Substitutions in a minibinder against an Anabaena sphaerica restriction endonuclease

The starting design is a 94-residue, four-helix minibinder that lies against a largely helical surface of a restriction endonuclease from Anabaena sphaerica. The target sequence may represent a single domain of the enzyme.

Target sequence: MDRHRSNPHALVAISSILCLKGDELGKVIISISYQSRLNQGLFLPNFTRLPLVARTFYLRLHERFIDSFKLPPQRRGYELEKIFTDLMKISNIPVEESFKIEGEQIDGAIKYDSYYYIVELKWTANKVNQAQISSLYMKVEGKMQSLGLFISMNGYSQEALESLTRGKPMQIILLDGTHLMSVISGIRTFKELLEHARKEASLKGNIYCSHDIS

Starting design: MKSLLELAQRAAERAAALIAELAGDDDEKDLLGKFLGQTFYRHMLTLYADGKVDEMEAVFKRYLAKAPELGAEDRIREVARRFQREVDEEARRR

This is the structural model for those sequences.
């Protein structure tokens, strides 16, 4: 039997330093195993390979995000839109700014993998309810190659989540602040997050995918 | 020029300081505590990728020192356990 380890000293040191029981189970599934499968078992995320300029940009984005917690709610919402737009730029994902269409106010859209995503960003004290999700659905319904992307920093009401498990698939992906923070913290790219969320929605009907690290 | 690791550590310290100022907003503290856990996980990945295992204990202790201010001590320990499990599983698959 092959007892190879990537680095025997690394494994011994990690075990001693962290004082962890190897058989403690039942905790939330972490995101690194998902990334490892996508990279053929590699443990390392792509973030460490970015040029210094890109890494510095992510770290400044990280600082702006933290500082946004000091802002009053209306200003936080605006700052979040700017942070998301800048995140799309560094991710090389085209952004369509907010505009009116036939009497609708659309906050913005992104184009990825031949789809437009009509984006709604919320950072409010109240959790997003089903009516707000349905409003986004109405903006998407009937538009060719369009999906909805809802990102609520504080998540969704229990009633909204329960209605999702009993309803028909909607062309909407739901994310929360923990998902967005995983991108800002550098655990994964936004493209990786979106690909995973779309796969969960398309293959399992789960439009609100679970968190990898919470 | 500062290393990426030093910049990420500073970001964790800024998050902890901000939480101390948020005065009684438990939802915001919980959100920032989750963010600290994700930042810590990224630090451990960076150290592992760079072969700097000898620095992991110091980084872990620094995050643990900040974790009570964020209500995040259990979260930091849970992230460390997950990191150890993934490293062990990778070693076994080889």
């Amino acid at each position: 039997m092959d007892r190879h380890r990537s680095n025997p000293h690394a494994l011994v040191a990690i075990s001693s330093i962290l004082c962890l029981k190897g058989d403690e189970l039942g905790k939330v599934i972490i995101s690194i195993s998902y990334q490892s499968r996508l990279n053929q078992g590699l443990f390392l995320p792509n973030f460490t390979r970015l040029p210094l300029v890109a890494r510095t940009f992510y770290l400044r984005l990280h600082e702006r995000f933290i500082d946004s917690f000091k802002l009053p709610p209306q200003r936080r919402g605006y700052e979040l839109e700017k942070i998301f737009t800048d995140l799309m730029k560094i991710s090389n994902i085209p952004v369509e700014e907010s505009f009116k269409i036939e009497g609708e106010q659309i906050d913005g859209a992104i184009k990825y993998d031949s789809y437009y995503y009509i984006v709604e960003l919320k950072w409010t004290a109240n959790k997003v309810n089903q009516a707000q999700i349905s409003s986004l659905y109405m903006k998407v319904e009937g538009k060719m190659q369009s999906l909805g992307l809802f990102i609520s920093m504080n998540g969704y009401s229990q009633e909204a989540l329960e209605s999702l498990t009993r309803g028909k698939p909607m062309q909407i992906i739901l994310l929360d602040g923990t998902h967005l923070m995983s991108v800002i913290s550098g655990i994964r790219t936004f493209k990786e997050l979106l690909e995973h969320a779309r796969k969960e929605a398309s293959l399992k009907g789960n439009i609100y995918c679970s968190h990898d690290i919470s | 020029m500062k290393s990426l690791l030093e910049l990420a550590q500073r970001a964790a310290e800024r998050a902890a300081a901000l939480i101390a100022e948020l005065a009684g907003d438990d939802d915001e503290k919980d959100l920032l505590g989750k963010f600290l856990g994700q930042t810590f996980y990224r630090h451990m990945l960076t150290l592992y990728a760079d072969g700097k295992v000898d620095e992991m204990e110091a980084v872990f202790k620094r995050y643990l020192a900040k974790a009570p201010e964020l209500g995040a001590e259990d979260r930091i320990r849970e992230v460390a356990r997950r990191f150890q499990r993934e490293v062990d599983e990778e070693a076994r698959r080889r």

Binder helix 2 makes the central contacts, with Phe35 nestled among target His62, Phe65, Ile66, Met181, Ile184 and Ser185. Helix 1 runs along the target from Arg55 to Lys70, and helix 4 reaches target Leu20, Glu24 and Phe43. All structures and changes in binding are predictions, not measurements. Each trial alters the binder and is compared with the parent, the best design up to that point.

Trial 1. The substitution p.Gln38Asn shortens a helix 2 residue that hydrogen-bonds to the backbone of target Thr178, Ser182 and Ile213 and rests against Met181 and Ile187. It is predicted to impair binding severely. No reliable pose emerges; the shorter side chain may reach neither the backbone nor the nonpolar surface beside it.

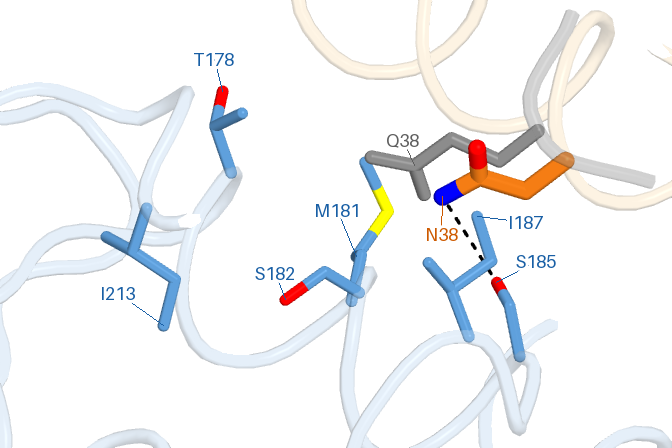
The p.Gln38Asn site, with the old side chain gray, the new one orange, and target residues including Thr178, Met181 and Ser182 blue. The close-ups each come from a single predicted structure, whose polar contacts are dashed; the text follows the consensus of the predictions, so the two can differ.

Trial 2. In helix 4, p.Arg75Asn replaces an arginine that touches target Ser214 and hydrogen-bonds to its backbone. The variant is a much poorer predicted binder and cannot be placed with confidence. Asparagine probably lacks the reach to hold the end of the target chain in this pose.

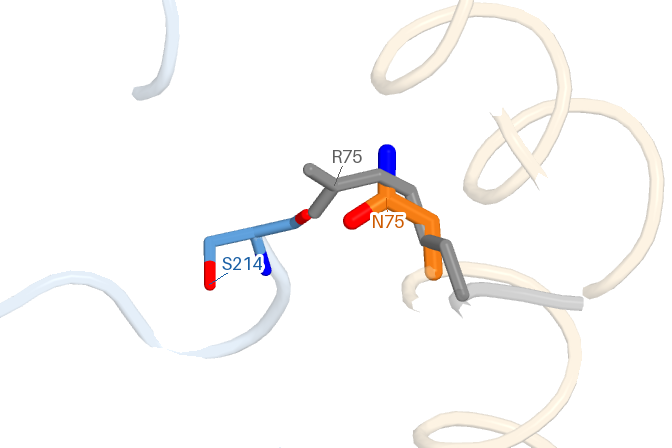
The p.Arg75Asn variant laid onto the parent's pose, beside target Ser214.

Trial 3. Binder Tyr41, in helix 2, lies against target Ile187 and Ile213, and p.Tyr41Asp exchanges its ring for a short carboxylate. This is predicted to weaken binding greatly. The resulting pose is uncertain, but a charge is likely a poor partner for these isoleucines.

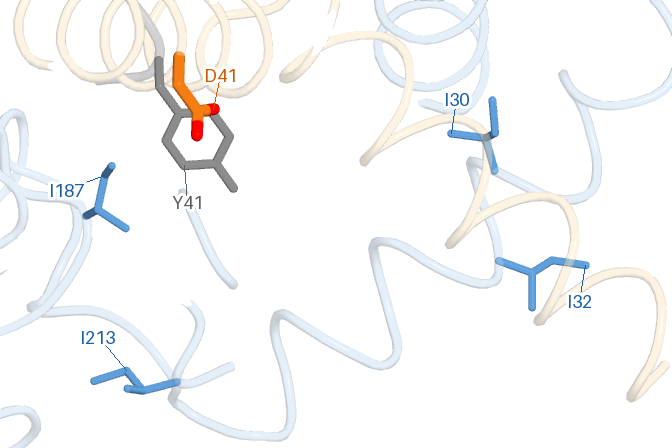
The p.Tyr41Asp site with target Ile30, Ile32, Ile187 and Ile213.

Trial 4. Here p.Gln38Leu, p.Arg42Ser and p.Phe60Tyr are combined. Binder Gln38 makes the backbone hydrogen bonds described above, Arg42 in helix 2 contacts target Phe47 and Gly186, and Phe60 in helix 3 grazes target Ile17 and Leu18. The set is predicted to impair binding. In a shifted pose, Leu38 keeps target Met181 and Ile187 without the hydrogen bonds, Ser42 only brushes target Ser185 to Ile187, and Tyr60 meets target Ile17. Thinner contact along helix 2 may be responsible, though no substitution is isolated.

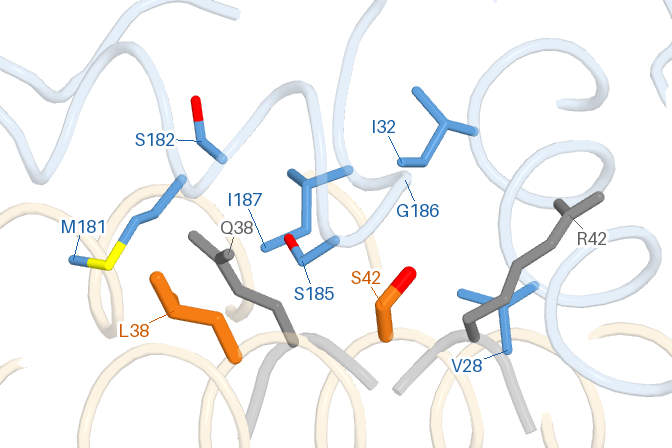
The p.Gln38Leu and p.Arg42Ser sites with target Met181, Ser185, Gly186 and Ile187.

Trial 5. The substitutions are p.Leu4Ala and p.Ala8Glu in helix 1 and p.Phe83Ala in helix 4. Leu4 sits against target Phe47, Arg55 and Leu59, while Ala8 and Phe83 lightly touch target Leu59 and Ile14, respectively. The result is a poorer predicted binder. Ala4 retains only marginal contact, Glu8 lies on target Leu59, and Ala83 has no stable partner. The pose moves, and binder Gln38 loses its bonds to target Thr178 and Ile213. Lost nonpolar bulk and a charge beside leucine could both contribute.

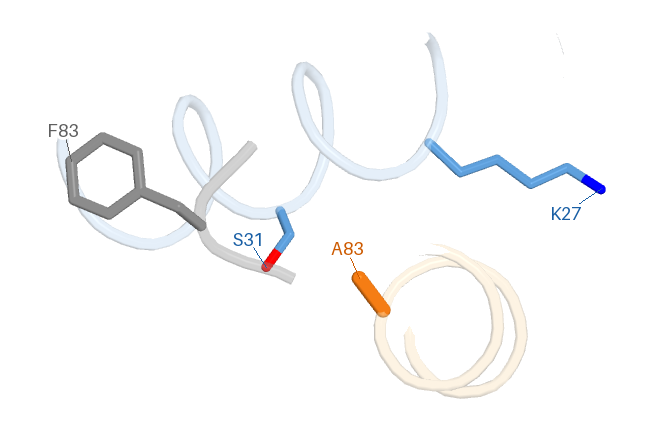
The p.Phe83Ala site with target Lys27 and Ser31, the parent laid onto the new pose.

Trial 6. In helix 1, p.Leu18Phe enlarges a residue touching target Ile66 and Lys70. The change is predicted to weaken binding sharply, leaving no dependable pose. The rigid ring may be too bulky for the space between the helices.

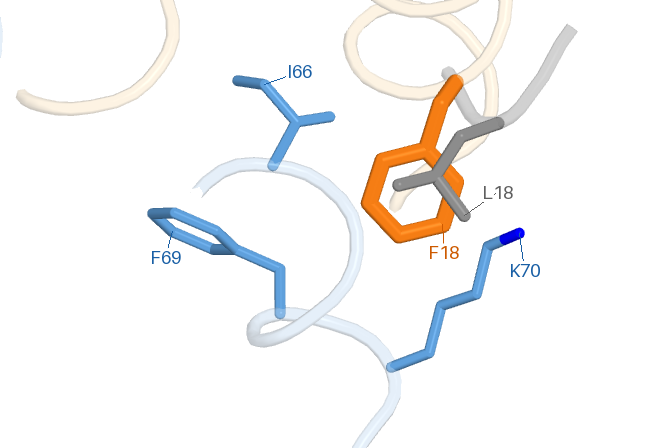
The p.Leu18Phe site with target Ile66, Phe69 and Lys70.

Trial 7. Binder Thr39, in helix 2, hydrogen-bonds to target His62, and p.Thr39Met makes it longer and nonpolar. This is predicted to improve binding, and the variant becomes the parent. Met39 lies against the histidine, suggesting that nonpolar coverage is worth more here than the hydrogen bond. The pose also adjusts, and the gain comes despite binder Lys34, Gln38 and Arg42 losing their respective links to target Ser214, Ile213 and Gly186.

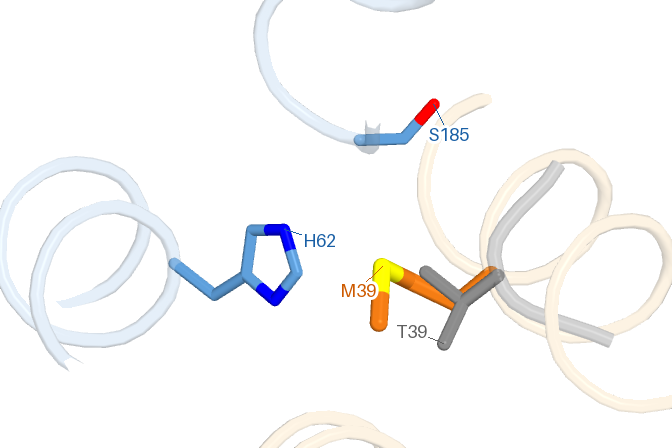
The p.Thr39Met site with target His62 and Ser185.

Trial 8. Now p.Gln38Leu is made alone, on a glutamine that still bonds to the backbone of target Thr178 and Ser182 and touches Met181 and Ile187. Predicted binding is essentially unchanged, and the parent stays. Leu38 preserves the contacts with target Met181 and Ile187, while a shift lets binder Glu28 hydrogen-bond to target Trp123 and Asn154. These may offset the lost backbone bonds. The contrast with asparagine suggests that nonpolar contact matters at this position, although the parents differ.

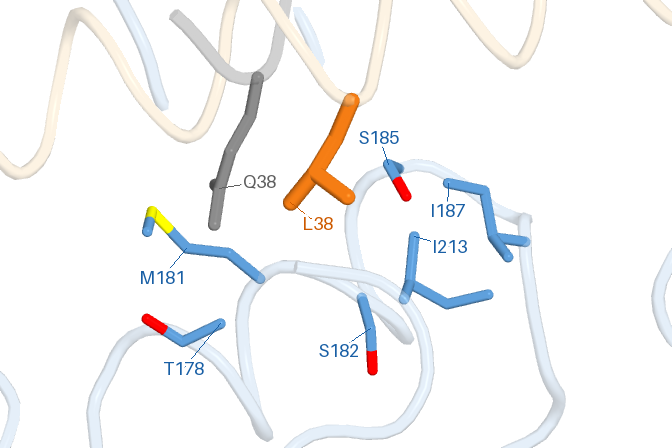
The p.Gln38Leu site with target Thr178, Met181, Ser182 and Ile187.

Trial 9. This trial joins p.Asp30Glu in helix 2 with p.Glu86Arg and p.Ala91Glu in helix 4. Glu86 skims target Gly41, and the other two have no consistent contact. Predicted binding stays about level, so none is kept. Glu30 remains unengaged, Arg86 reaches target Phe47, and Glu91 meets target Gln35. The shifted pose also bonds binder Lys34 to target Thr178. The added contacts do not explain the lack of gain.

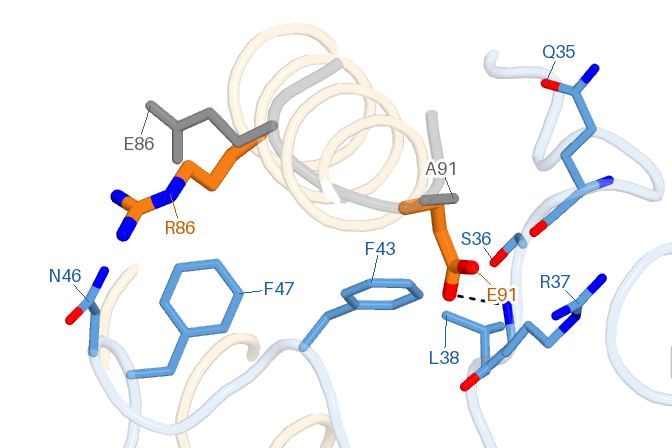
The p.Glu86Arg and p.Ala91Glu sites with target Gln35, Phe43 and Phe47, the parent laid onto the new pose.

Trial 10. The substitutions p.Leu18Val, p.Glu57Asp and p.Gln84Val fall in helices 1, 3 and 4. Leu18 touches target Ile66 and Lys70, whereas Glu57 and Gln84 have no lasting partner in this parent. The variant is a better predicted binder, and all three are carried forward. Val18 keeps the same neighbours, Asp57 meets target Gly26, and Val84 brushes target Leu25, Val28 and Ile32. As the pose moves, binder Arg14 gains target Ile66, and binder Glu28 bonds to target Trp123 and Asn154. Smaller side chains may permit closer seating, but their contributions cannot be separated.

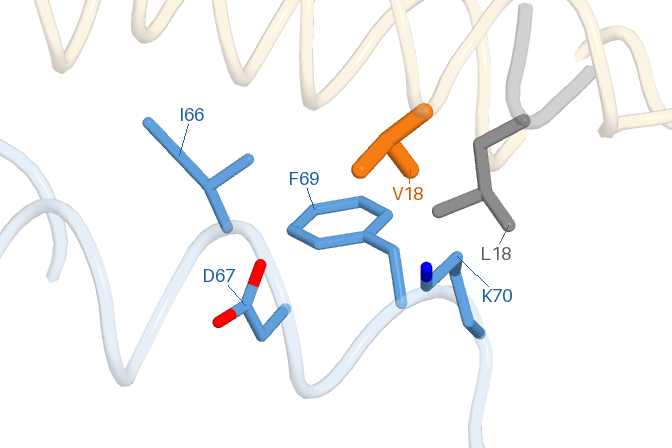
The p.Leu18Val site with target Ile66, Asp67, Phe69 and Lys70.

Trial 11. In helix 2, p.Leu32Phe puts a ring where leucine contacts target Ile66 and Phe69. It is predicted to weaken binding. Phe32 has the same partners, while farther away binder Arg42 loses target Ile187 and binder Arg82 loses target Ile213. Crowding is plausible, though the local contacts do not establish it.

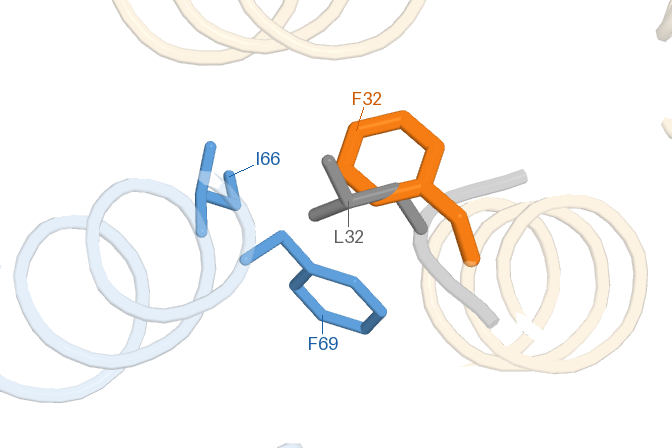
The p.Leu32Phe site with target Ile66 and Phe69.

Trial 12. The end of helix 2 receives p.Met44Gly, p.Leu45Met and p.Asp50Gln. Met44 touches target Leu25, Leu45 touches target Phe47, and Asp50 forms a salt bridge with target Arg55. Together they are predicted to impair binding. In the altered pose, Gly44 loses contact, Met45 retains target Phe47, and Gln50 merely grazes target Thr48. The missing salt bridge, the lost nonpolar contact and glycine's tendency to destabilize helices are all possible causes.

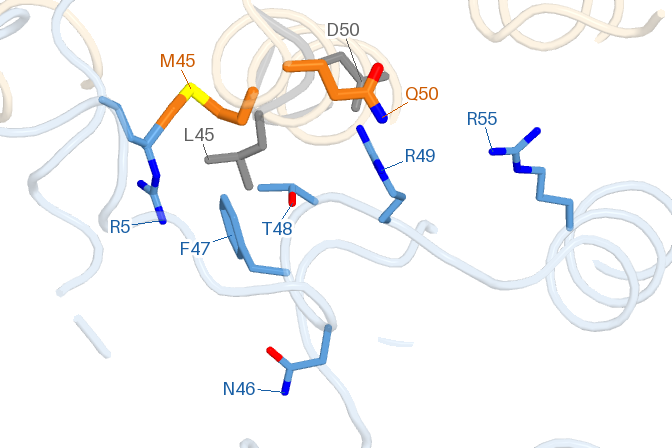
The p.Leu45Met and p.Asp50Gln sites with target Phe47, Thr48 and Arg55.

Trial 13. In helix 4, p.Glu90Gln neutralizes a residue in slight contact with target Phe43 and Pro45. The variant is a comparable predicted binder and is not kept. Gln90 settles on target Pro45, but the pose shifts, and binder Tyr48, Met56 and Phe60 lose contacts. The charge appears dispensable here.

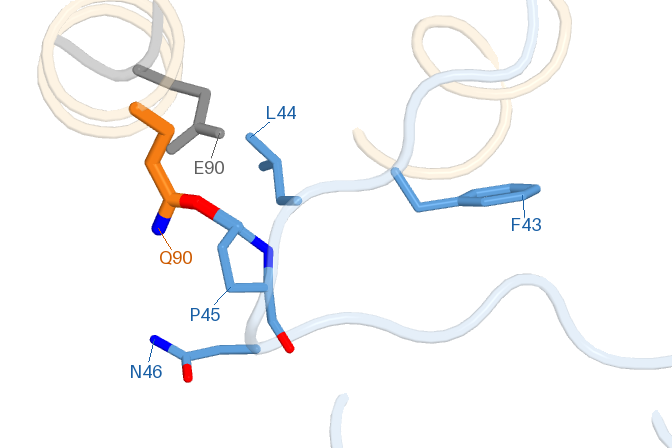
The p.Glu90Gln site with target Phe43, Leu44, Pro45 and Asn46.

Trial 14. Binder Leu7, in helix 1, rests on target Leu59, and p.Leu7Gln gives it a polar tip. The substitution is predicted to strengthen binding and joins the parent. Gln7 still touches target Leu59, and binder Arg42 gains a hydrogen bond to the backbone of target Gly186. Glutamine may suit a partly exposed position, but the contacts do not show how it would promote that distant bond.

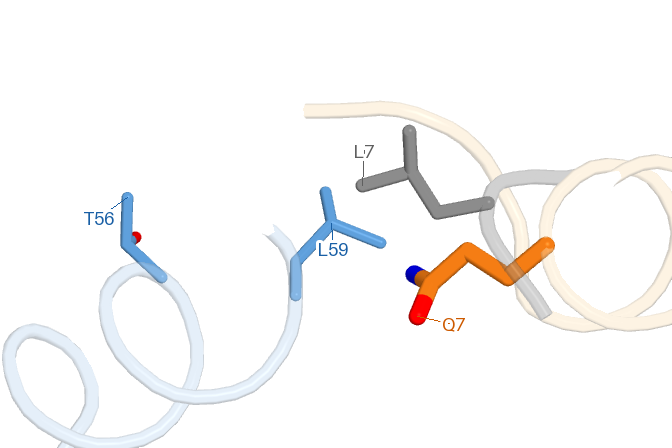
The p.Leu7Gln site with target Thr56 and Leu59.

Trial 15. Next, p.Glu86Arg is made alone, at a helix 4 position now without a steady partner. Predicted binding hardly changes, and the parent is retained. Arg86 again lies against target Phe47, a contact that seems to add little overall.

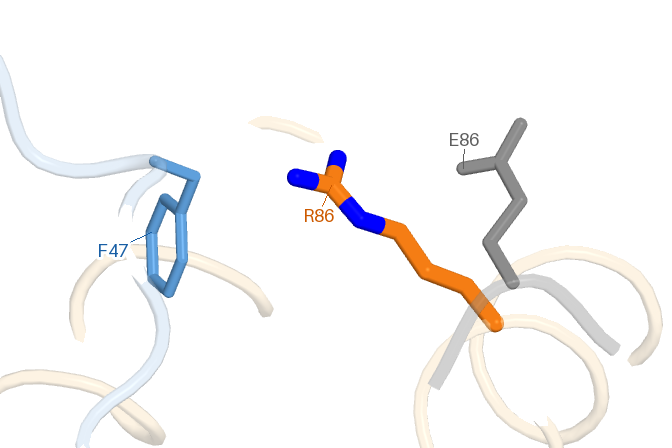
The p.Glu86Arg site with target Phe47.

Trial 16. Three arginines are replaced by p.Arg14Val, p.Arg42Gln and p.Arg75Leu. Arg14, in helix 1, forms a salt bridge with target Asp67 and lies along Glu63 and Ile66. Arg42 touches target Leu50 and bonds to the backbone of target Gly186, while Arg75 no longer has a stable contact. This is a far poorer predicted binder, with no trustworthy pose. Losing the interactions of Arg14 or Arg42 is a likely cause, but neither is tested alone.

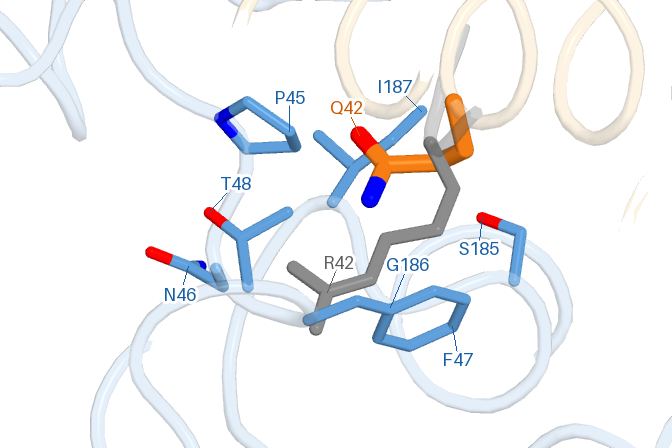
The p.Arg42Gln site with target Phe47, Ser185, Gly186 and Ile187.

Trial 17. The substitution p.Leu32Phe is repeated on the parent carrying Gln7, where Leu32 still contacts target Ile66 and Phe69. It is predicted to impair binding severely. Phe32 keeps only target Phe69, and the binder shifts. Helix 1 gains some contacts, but binder Arg10 loses its salt bridge to target Glu63, and binder Glu21 and Glu28 leave target Lys70 and Phe69, respectively. Both trials at this position suggest that the ring fits less well than leucine.

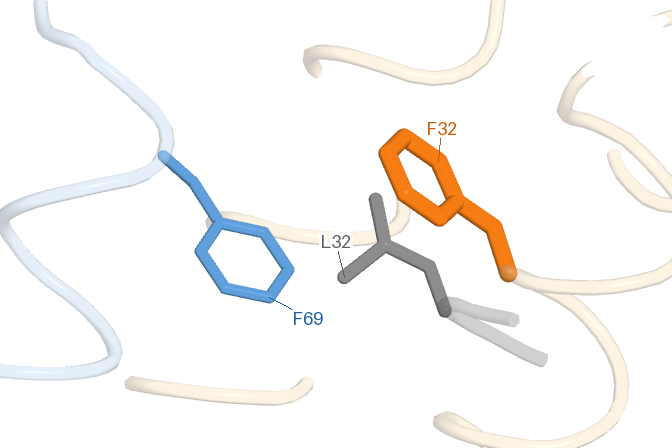
The p.Leu32Phe site with target Phe69, the parent laid onto the new pose.

The best design is the product of trial 14. It carries p.Leu7Gln, p.Leu18Val, p.Thr39Met, p.Glu57Asp and p.Gln84Val and is a far better predicted binder than the starting design.

Final design: MKSLLEQAQRAAERAAAVIAELAGDDDEKDLLGKFLGQMFYRHMLTLYADGKVDEMDAVFKRYLAKAPELGAEDRIREVARRFVREVDEEARRR

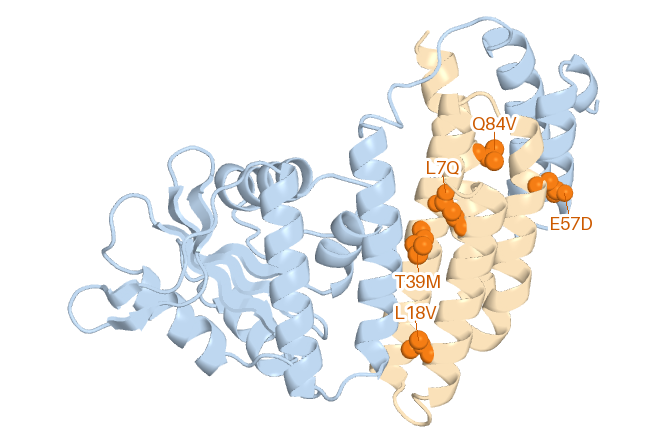
The whole final complex, with the target pale blue, the binder pale orange, and side chains that differ from the start as orange spheres.

For this target, the predictions favor a nonpolar helix 2 face, formed by binder Leu31, Leu32, Phe35 and Met39, over target His62, Phe65, Ile66, Phe69 and Met181. Methionine is preferred to threonine at binder position 39, and moderate aliphatic side chains suit positions 18 and 32. Position 38 accepts glutamine or, alongside Met39, leucine, both of which reach target Met181 and Ile187. Tyrosine at position 41 also covers target Ile187, and position 7 does better with glutamine than leucine.

Around this core, the favored model pairs binder Arg10, Arg14, Glu28 and Asp50 with target Glu63, Asp67, Arg76 and Arg55, respectively, and bonds binder Arg42 to the backbone of target Gly186. Binder Asp57 ends up bonded to target Ser16, and binder Val84 lies among target Ile17, Val28 and Ile32. None of these interactions is tested singly.

The predictions disfavor phenylalanine at binder positions 18 and 32, asparagine at 38, aspartate at 41 and, in the starting pose, asparagine at 75. They also disfavor the combinations that remove salt bridges or trim nonpolar contacts to alanine or glycine, and they show no clear benefit from added contacts at positions 86, 90 and 91.